Target, the bacterial transcriptional regulatory protein AfsQ1: MSEKKILFVDDEVQILQMLEEAFKLYDYKVLTAESAESALEILAKESIMVMFLDLKLPGMSGIDLCRQIRKKNQIAVIHALTGYSNFFGLLECRSAGFDDFFIKPVGLKALFKAAESAFEKIERWKVFEYDLA

Starting binder, a 121-residue nanobody: QVQLQESGGGLEQPGGSLRLSCATSGVDLDSYIIGWYRQAPGKQRELVATFIVDDIIKYADFVEGRFTISRDNAKNTVYLQMNGLRPEDTAVYYCHAMGLDYSSGLYRQYWGQGTQVTVSS

Co-folded model of the target and the binder:
């Protein structure tokens, strides 16, 4: 069975640490980034198909990060996980390529459910993509 | 505010049964991940069984169908029914809860004090 890798991107280190601990307890491999640039460096080295991005990041926003990811990865499930509404609208998130969004604080069960659904979707798309090759 | 109190441990013979209880307070059983870990002397603490999503249950491989986790939301209690006990099941069993503390906005982990299970060889 393939290792289930998740990327969390958030500039609040305490949130990243807690999410990492929670998801590791249930056999996810968790990678974390404190900025969009660090996230892109990780993605250049790792194959990650399930991601949770904070919209408000230092420098490049989570919206812009999602747009960058989508230039090369149309299949990944990318969720917004953010503590505010600061004028990002639903349409802007959808046009950037987010699959869904969650306003913090978000319960761990909701995040695990979102991650499990994401991996099920990825498996269907991998099978479909493989058959087309 | 969160408290976890285990009970039900004891001494048993191989093949015997025990039922562990974890009484909780300050925990919403529907929103927290809650279950059981164990630690034998000189070993690392390991998952035994836990509720994860929408009452989906995860068991460690070593359980081999011998243990059943359940809960009673009205009593805020989680149970571990342990059947077919073996000497290698001897350990301190801990209730563990992890979830979002809405008052602080932080994810938190909580451990009980543990209950000893001893299975004679």

The site on the target combines helical residues within Q14–Y26 and L108–K113 with the loop residues E12, D27 and P105–G107. Numbering runs sequentially along each chain and follows no antibody scheme.

All structures and effects here come from comparing computed models, and none is measured. Each trial alters the template, meaning the best design so far.

## Trial 1: I33N

Binder I33, in CDR1, rests against the target's Y26, L108 and F112. The sequence containing I33N is predicted to bind far more loosely. No reliable pose emerges, but a polar amide is probably a poor partner for these hydrophobic side chains. The starting design remains the template.

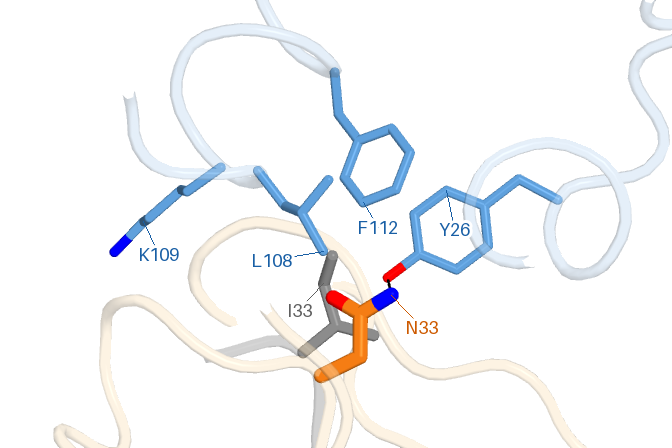
I33N near target Y26, L108, K109 and F112, with the old side chain gray, the new one orange and target residues blue. These views use one predicted model apiece and draw its polar contacts as dashes; the text counts only contacts that most of the models share.

## Trial 2: V53F, D55N, G99W, G105L

Binder V53 lies against target F112 and K113, while D55 has no steady partner. G99 and G105 just brush target L108 and P105, respectively. Checked in silico, the set looks like a major downgrade and is dropped. The pose is uncertain. Added bulk or lost glycine flexibility could be responsible, but no single change can be blamed.

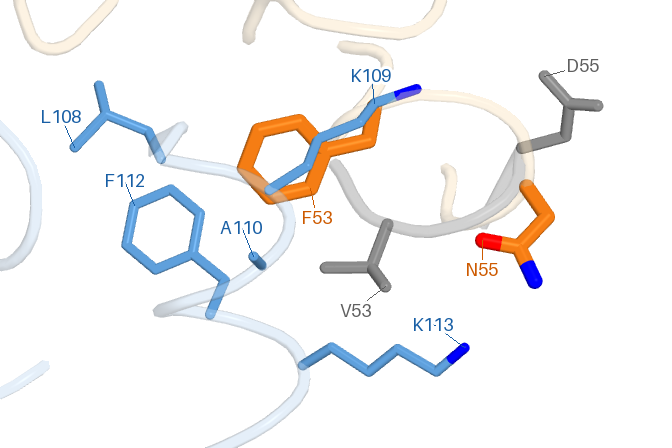
V53F and D55N, overlaid on the template's pose, near target L108, K109, F112 and K113.

## Trial 3: R108P

Binder R108, in CDR3, only grazes target M18. The predicted effect of R108P is unfavorable for binding, so the template stands. The variant cannot be placed with confidence. With so little contact to lose, the likelier cause is proline restricting the CDR3 backbone.

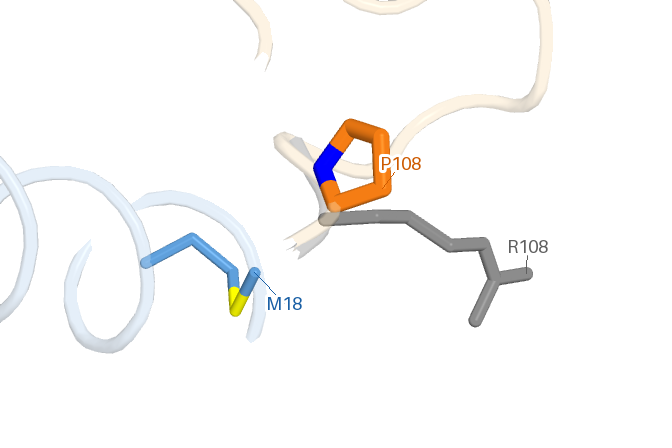
R108P, overlaid on the template's pose, near target M18.

## Trial 4: I52V, G99Q

The binder is changed at I52, which leans on target Y26, and at G99, which skims target L108. Severe impairment of binding is predicted, and neither change is kept. There is no dependable pose. Valine may cover Y26 less well, or glutamine may not fit where glycine does.

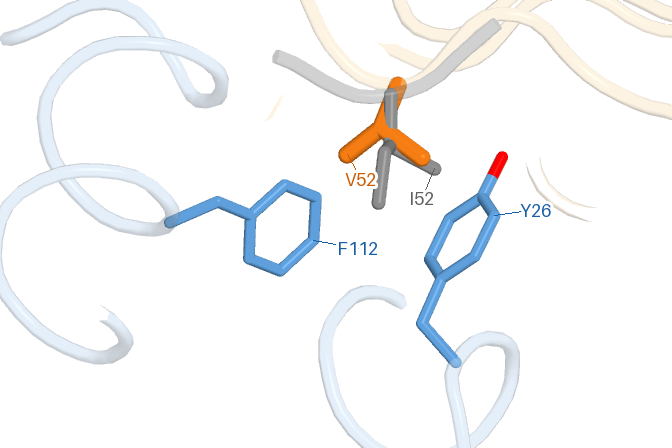
I52V, overlaid on the template's pose, near target Y26 and F112.

## Trial 5: Y32R, M98I, G99S, Y107V

Binder M98 contacts target A22, L25, Y26 and L108. Y107 nestles among target M18, L19, V106 and L108 and hydrogen-bonds to the V106 backbone. Y32 and G99 lightly touch target K109 and L108, respectively. The sequence containing all four changes is expected to bind much more loosely and is discarded. Its pose is unresolved. Losing the well-connected tyrosine is a plausible cause, though not an isolated one.

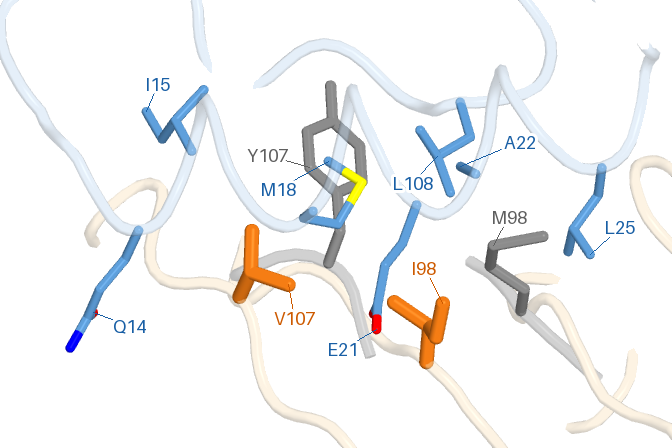
Y107V and M98I near target M18, E21, A22, L25 and L108.

## Trial 6: Y107S

Binder Y107, which spans target M18, L19, V106 and L108, now changes alone. In silico, Y107S looks like a downgrade, and tyrosine stays. No trustworthy pose results, but serine is presumably too short to fill that space or reach the V106 backbone with its hydroxyl.

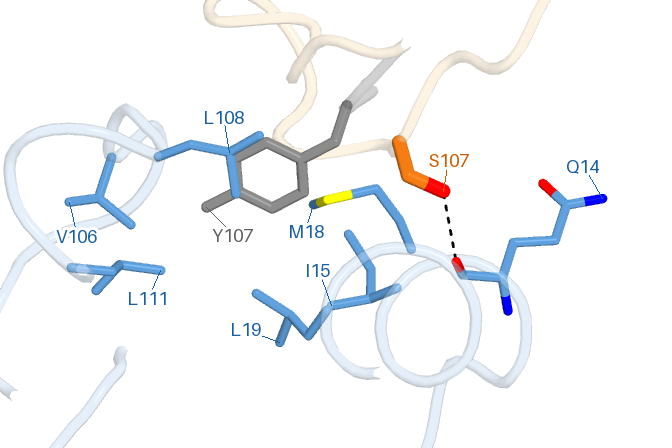
Y107S near target M18, L19, V106 and L108.

## Trial 7: I33E

This change puts a charge on binder position 33, beside target Y26, L108 and F112. Its computed effect on binding is strongly unfavorable, and it is rejected. The new contacts cannot be read reliably. Burying a carboxylate there would probably strip away its water with little in return.

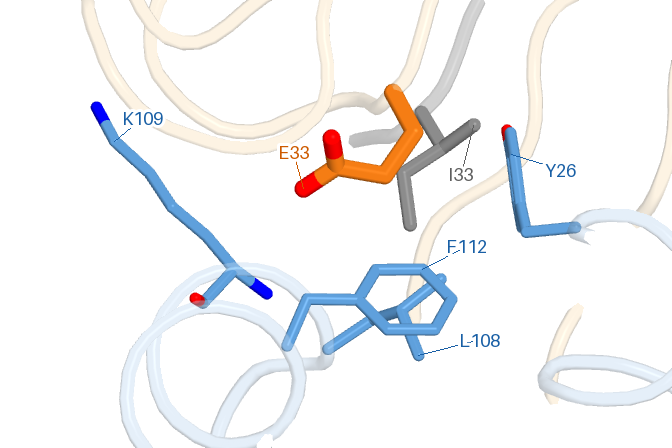
I33E near target Y26, L108, K109 and F112.

## Trial 8: D30L, I33V, G99R, R108Y

The backbone of binder D30 hydrogen-bonds to target K109, and I33 meets target Y26, L108 and F112. G99 and R108 have marginal contact with target L108 and M18, respectively. What follows from these changes is a large predicted impairment, so the template holds. Without a credible pose, a smaller residue at 33 and crowding at 99 are only candidate explanations.

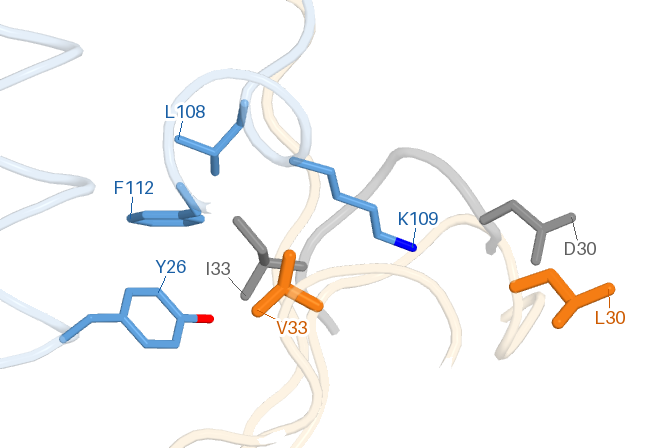
I33V and D30L near target Y26, L108, K109 and F112.

## Trial 9: S31W, V53Y, K58G, Y107M

Binder S31 grazes target K109, V53 meets target F112 and K113, and Y107 sits among target M18, L19, V106 and L108. K58 forms a salt bridge with target D27 and a hydrogen bond to the Y26 backbone. The resulting sequence is modelled to bind far more loosely and is set aside. Its placement is unclear. It removes two polar anchoring groups and adds two large rings, any of which might hurt.

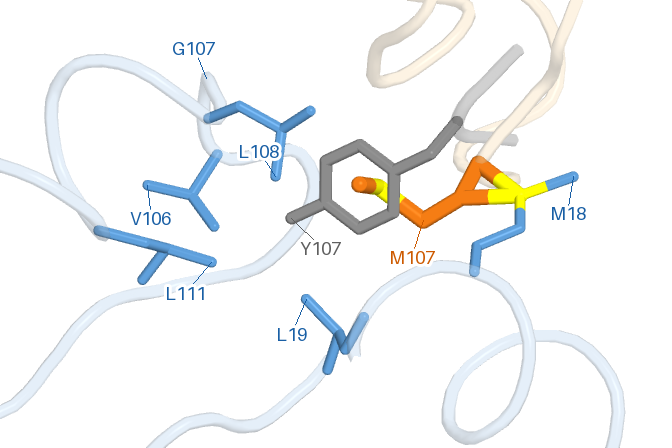
Y107M near target M18, L19, V106 and L108.

## Trial 10: S31Q, M98I

Binder S31 scarcely reaches target K109, while M98 lies against target A22, L25, Y26 and L108. Checked computationally, the pair looks like a wash and is not adopted. Q31 still only brushes K109, I98 settles on target M18 and A22, and binder Y107 loses its packing against target V106. Position 98 seems able to accept another hydrophobic shape.

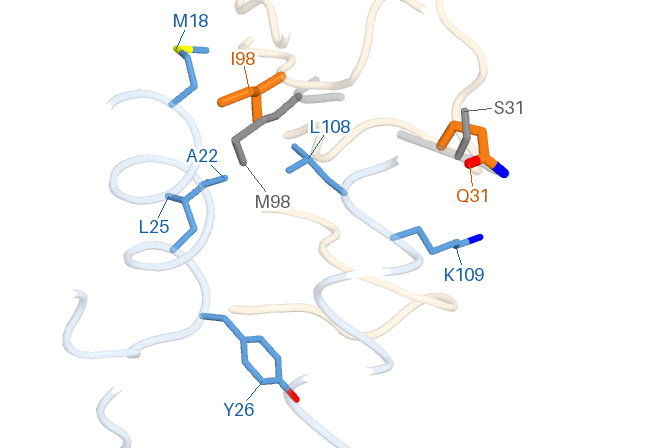
M98I and S31Q near target M18, A22, L25, Y26, L108 and K109.

## Trial 11: I52L

Binder I52, in CDR2, rests on target Y26. The predicted effect of I52L is favorable for binding, and this variant becomes the template.

L52 reaches both L25 and Y26 of the target, and its neighbors shift. Binder I33 trades target Y26 for A22 and L25. V53 gains a backbone hydrogen bond to target Y26 but leaves K113, and D30 loses its bond to target K109. Removing the branch next to the backbone may let CDR2 seat differently, which could matter more than leucine's own added contact.

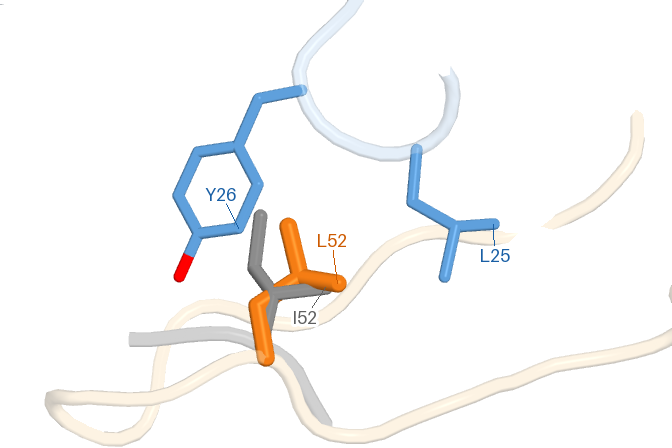
I52L near target L25 and Y26, with the earlier binder overlaid on the variant's pose.

## Trial 12: L106R, Q109R

The binder is changed at L106, which has no steady partner, and at Q109, which touches target M18 and hydrogen-bonds to E21. Enhanced binding is predicted, and both changes enter the template. R109 forms a salt bridge with target E21, while R106 just reaches target E12. The new charge pair is the likelier contributor, although the two changes are not tested apart.

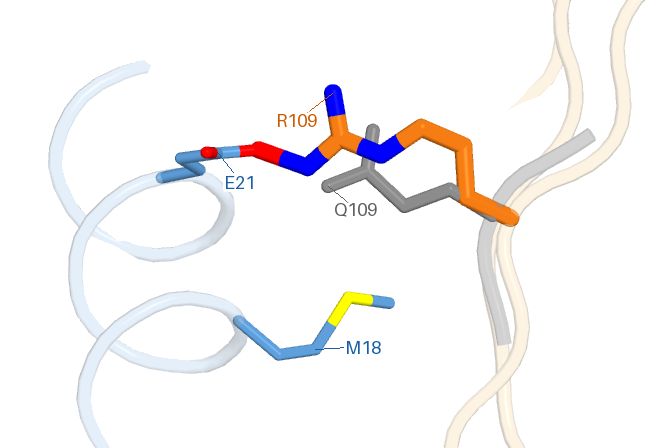
Q109R near target M18 and E21.

## Trial 13: L100I

Binder L100 lies along the target loop of P105, V106 and G107. The sequence containing L100I is predicted to bind more loosely, so leucine stays. I100 touches the same residues. Elsewhere, binder Y107 loses target L19, while binder L47 and R109 gain packing against target L25 and E21, respectively. Isoleucine may disturb the seating of Y107, but these mixed shifts give no clear explanation.

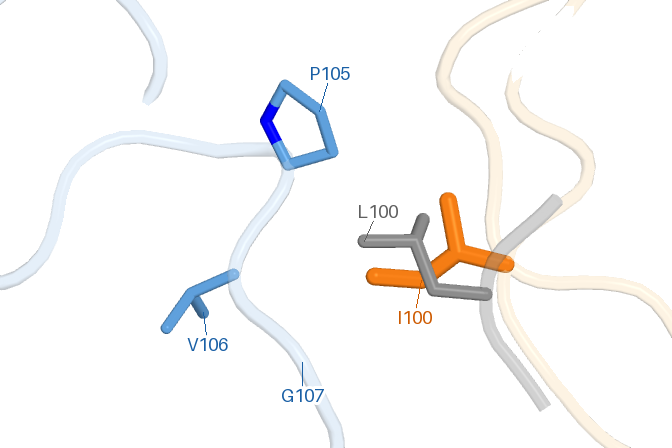
L100I near target P105, V106 and G107.

## Trial 14: R108Q

Binder R108 makes only glancing contact with target M18. In silico, R108Q looks like a wash and is not carried forward. Q108 is just as peripheral, and binder R106 picks up a hydrogen bond to target Q14. The charge at 108 appears dispensable, which supports a backbone explanation for R108P.

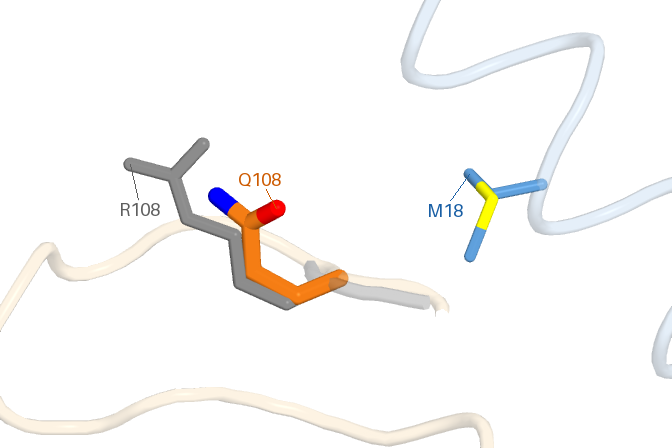
R108Q near target M18.

## Trial 15: I33F, K58R, M98I, G105L

In this template, binder I33 contacts target A22, L25, L108 and F112, and K58 touches target L25 and pairs with D27. M98 meets target M18, E21 and A22, and G105 skims target P105. The computed effect of the set is strongly unfavorable, and the template is unchanged.

F33 loses F112 and I98 loses A22. However, R58 adds a hydrogen bond to the L25 backbone, L105 presses on P105, and binder D54 gains a salt bridge with target K113. The contacts alone do not explain so large a drop, though phenylalanine may be too bulky at 33.

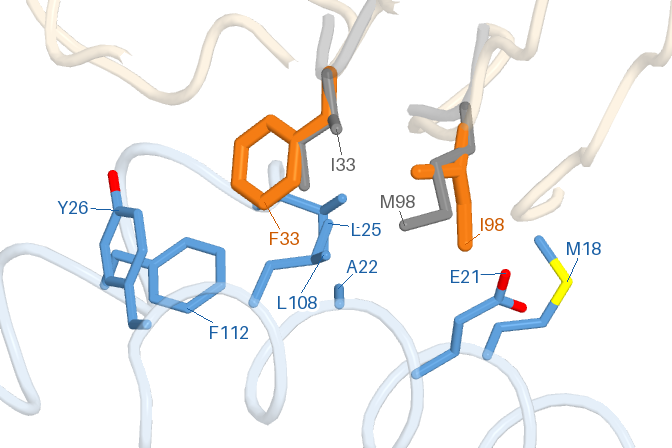
I33F and M98I near target M18, E21, A22, L25, L108 and F112.

## Trial 16: I33F, L100I, Y102R, G105E

Binder I33 sits against target A22, L25, L108 and F112. L100 covers the target's P105–G107 loop, which Y102 and G105 merely brush. What follows from these changes is severe predicted impairment, and none is kept.

F33 adds target Y26, I100 keeps its partners, R102 has no steady contact and E105 rests on target P105. Binder Y37 gains a hydrogen bond to target E21, but K58 loses target L25 and Y107 loses target L19. L100I is unfavorable alone and probably contributes, while I33F remains an unproven suspect.

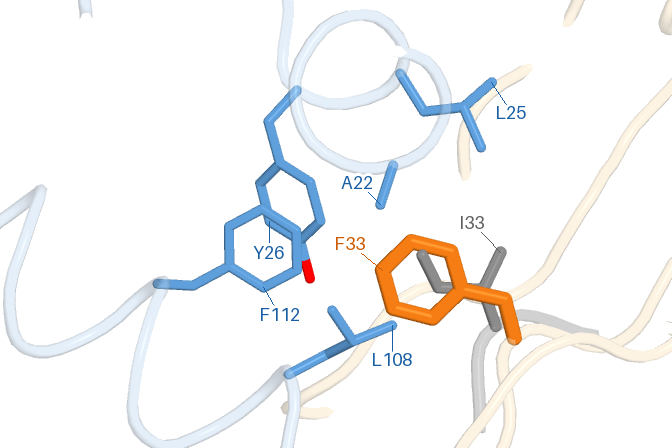
I33F near target A22, L25, Y26, L108 and F112.

## Trial 17: L52N

Binder L52 lies against target L25 and Y26. The sequence containing L52N is predicted to bind about as tightly, and the template keeps leucine. N52 still touches Y26 and hydrogen-bonds to it through the backbone. Binder T50 and F51 also bond to Y26, while I33 moves onto it and, like K58, leaves L25. Hydrogen bonds seem to offset the lost packing.

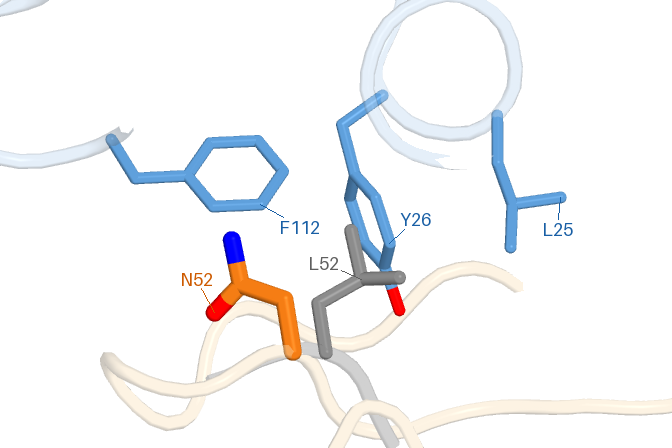
L52N near target L25, Y26 and F112.

## Trial 18: I34V, V53P, M98L, R108E

Binder V53 touches target K109 and F112 and makes a backbone hydrogen bond to Y26. M98 meets target M18, E21 and A22, R108 grazes M18, and I34 has no steady target contact. Checked in silico, the set looks like an upgrade and joins the template.

P53 keeps valine's contacts and adds packing against target Y26, which binder I56 now also reaches. L98 retains M18 and A22, V34 stays off the interface, and E108 remains marginal. Proline may steady CDR2 around Y26, but the credit cannot be assigned to one change.

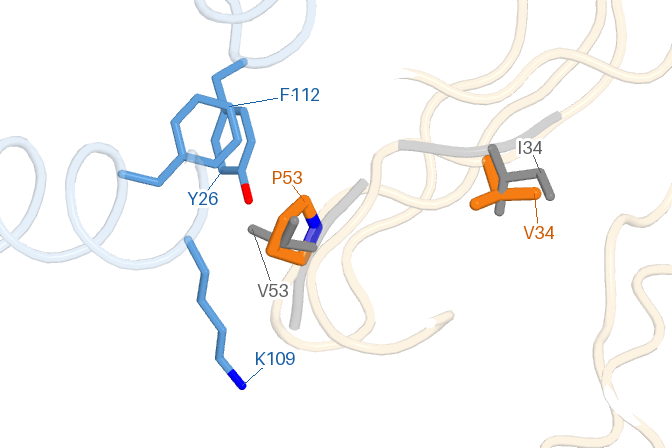
V53P and I34V near target Y26, K109 and F112.

## The resulting design

The best design overall comes from trial 18 and carries I34V, I52L, V53P, M98L, L106R, R108E and Q109R. It is predicted to bind far better than the starting nanobody, with a confidently modelled interface.

Final sequence: QVQLQESGGGLEQPGGSLRLSCATSGVDLDSYIVGWYRQAPGKQRELVATFLPDDIIKYADFVEGRFTISRDNAKNTVYLQMNGLRPEDTAVYYCHALGLDYSSGRYERYWGQGTQVTVSS

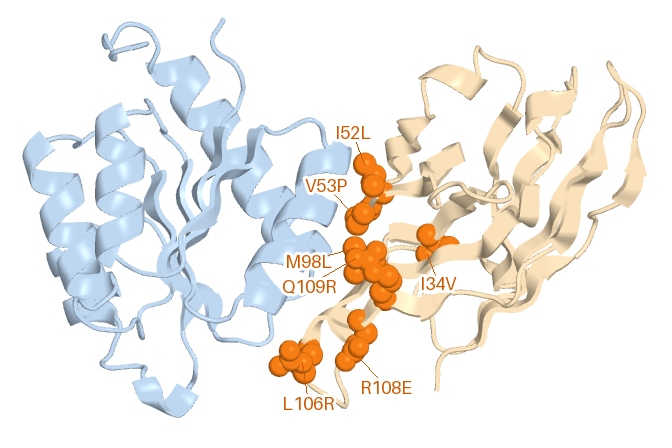
The whole final complex, with the target pale blue, the binder pale orange and side chains that differ from the start as orange spheres.

## What AfsQ1 wants from a binder

The predictions favor a closely fitted hydrophobic center. Binder I33 covers target A22, L25, L108 and F112, L100 follows the target's P105–G107 loop, and Y107 supplies both a ring and a hydrogen bond to the target's V106 backbone. Position 98 accepts several medium-sized hydrophobic side chains. Around target Y26, leucine or asparagine suits position 52, and proline at 53 is part of the best combination.

At the rim, the models favor complementary charges. Binder R109, R106 and K58 pair with target E21, E12 and D27, respectively, and binder D54 pairs with target K109 and K113.

The predictions argue against polar or acidic residues at 33, a small residue at 107, isoleucine at 100 and proline at 108. Every combination that replaces G99 or G105, or puts phenylalanine at 33, also fares badly, although none of those changes is tested alone.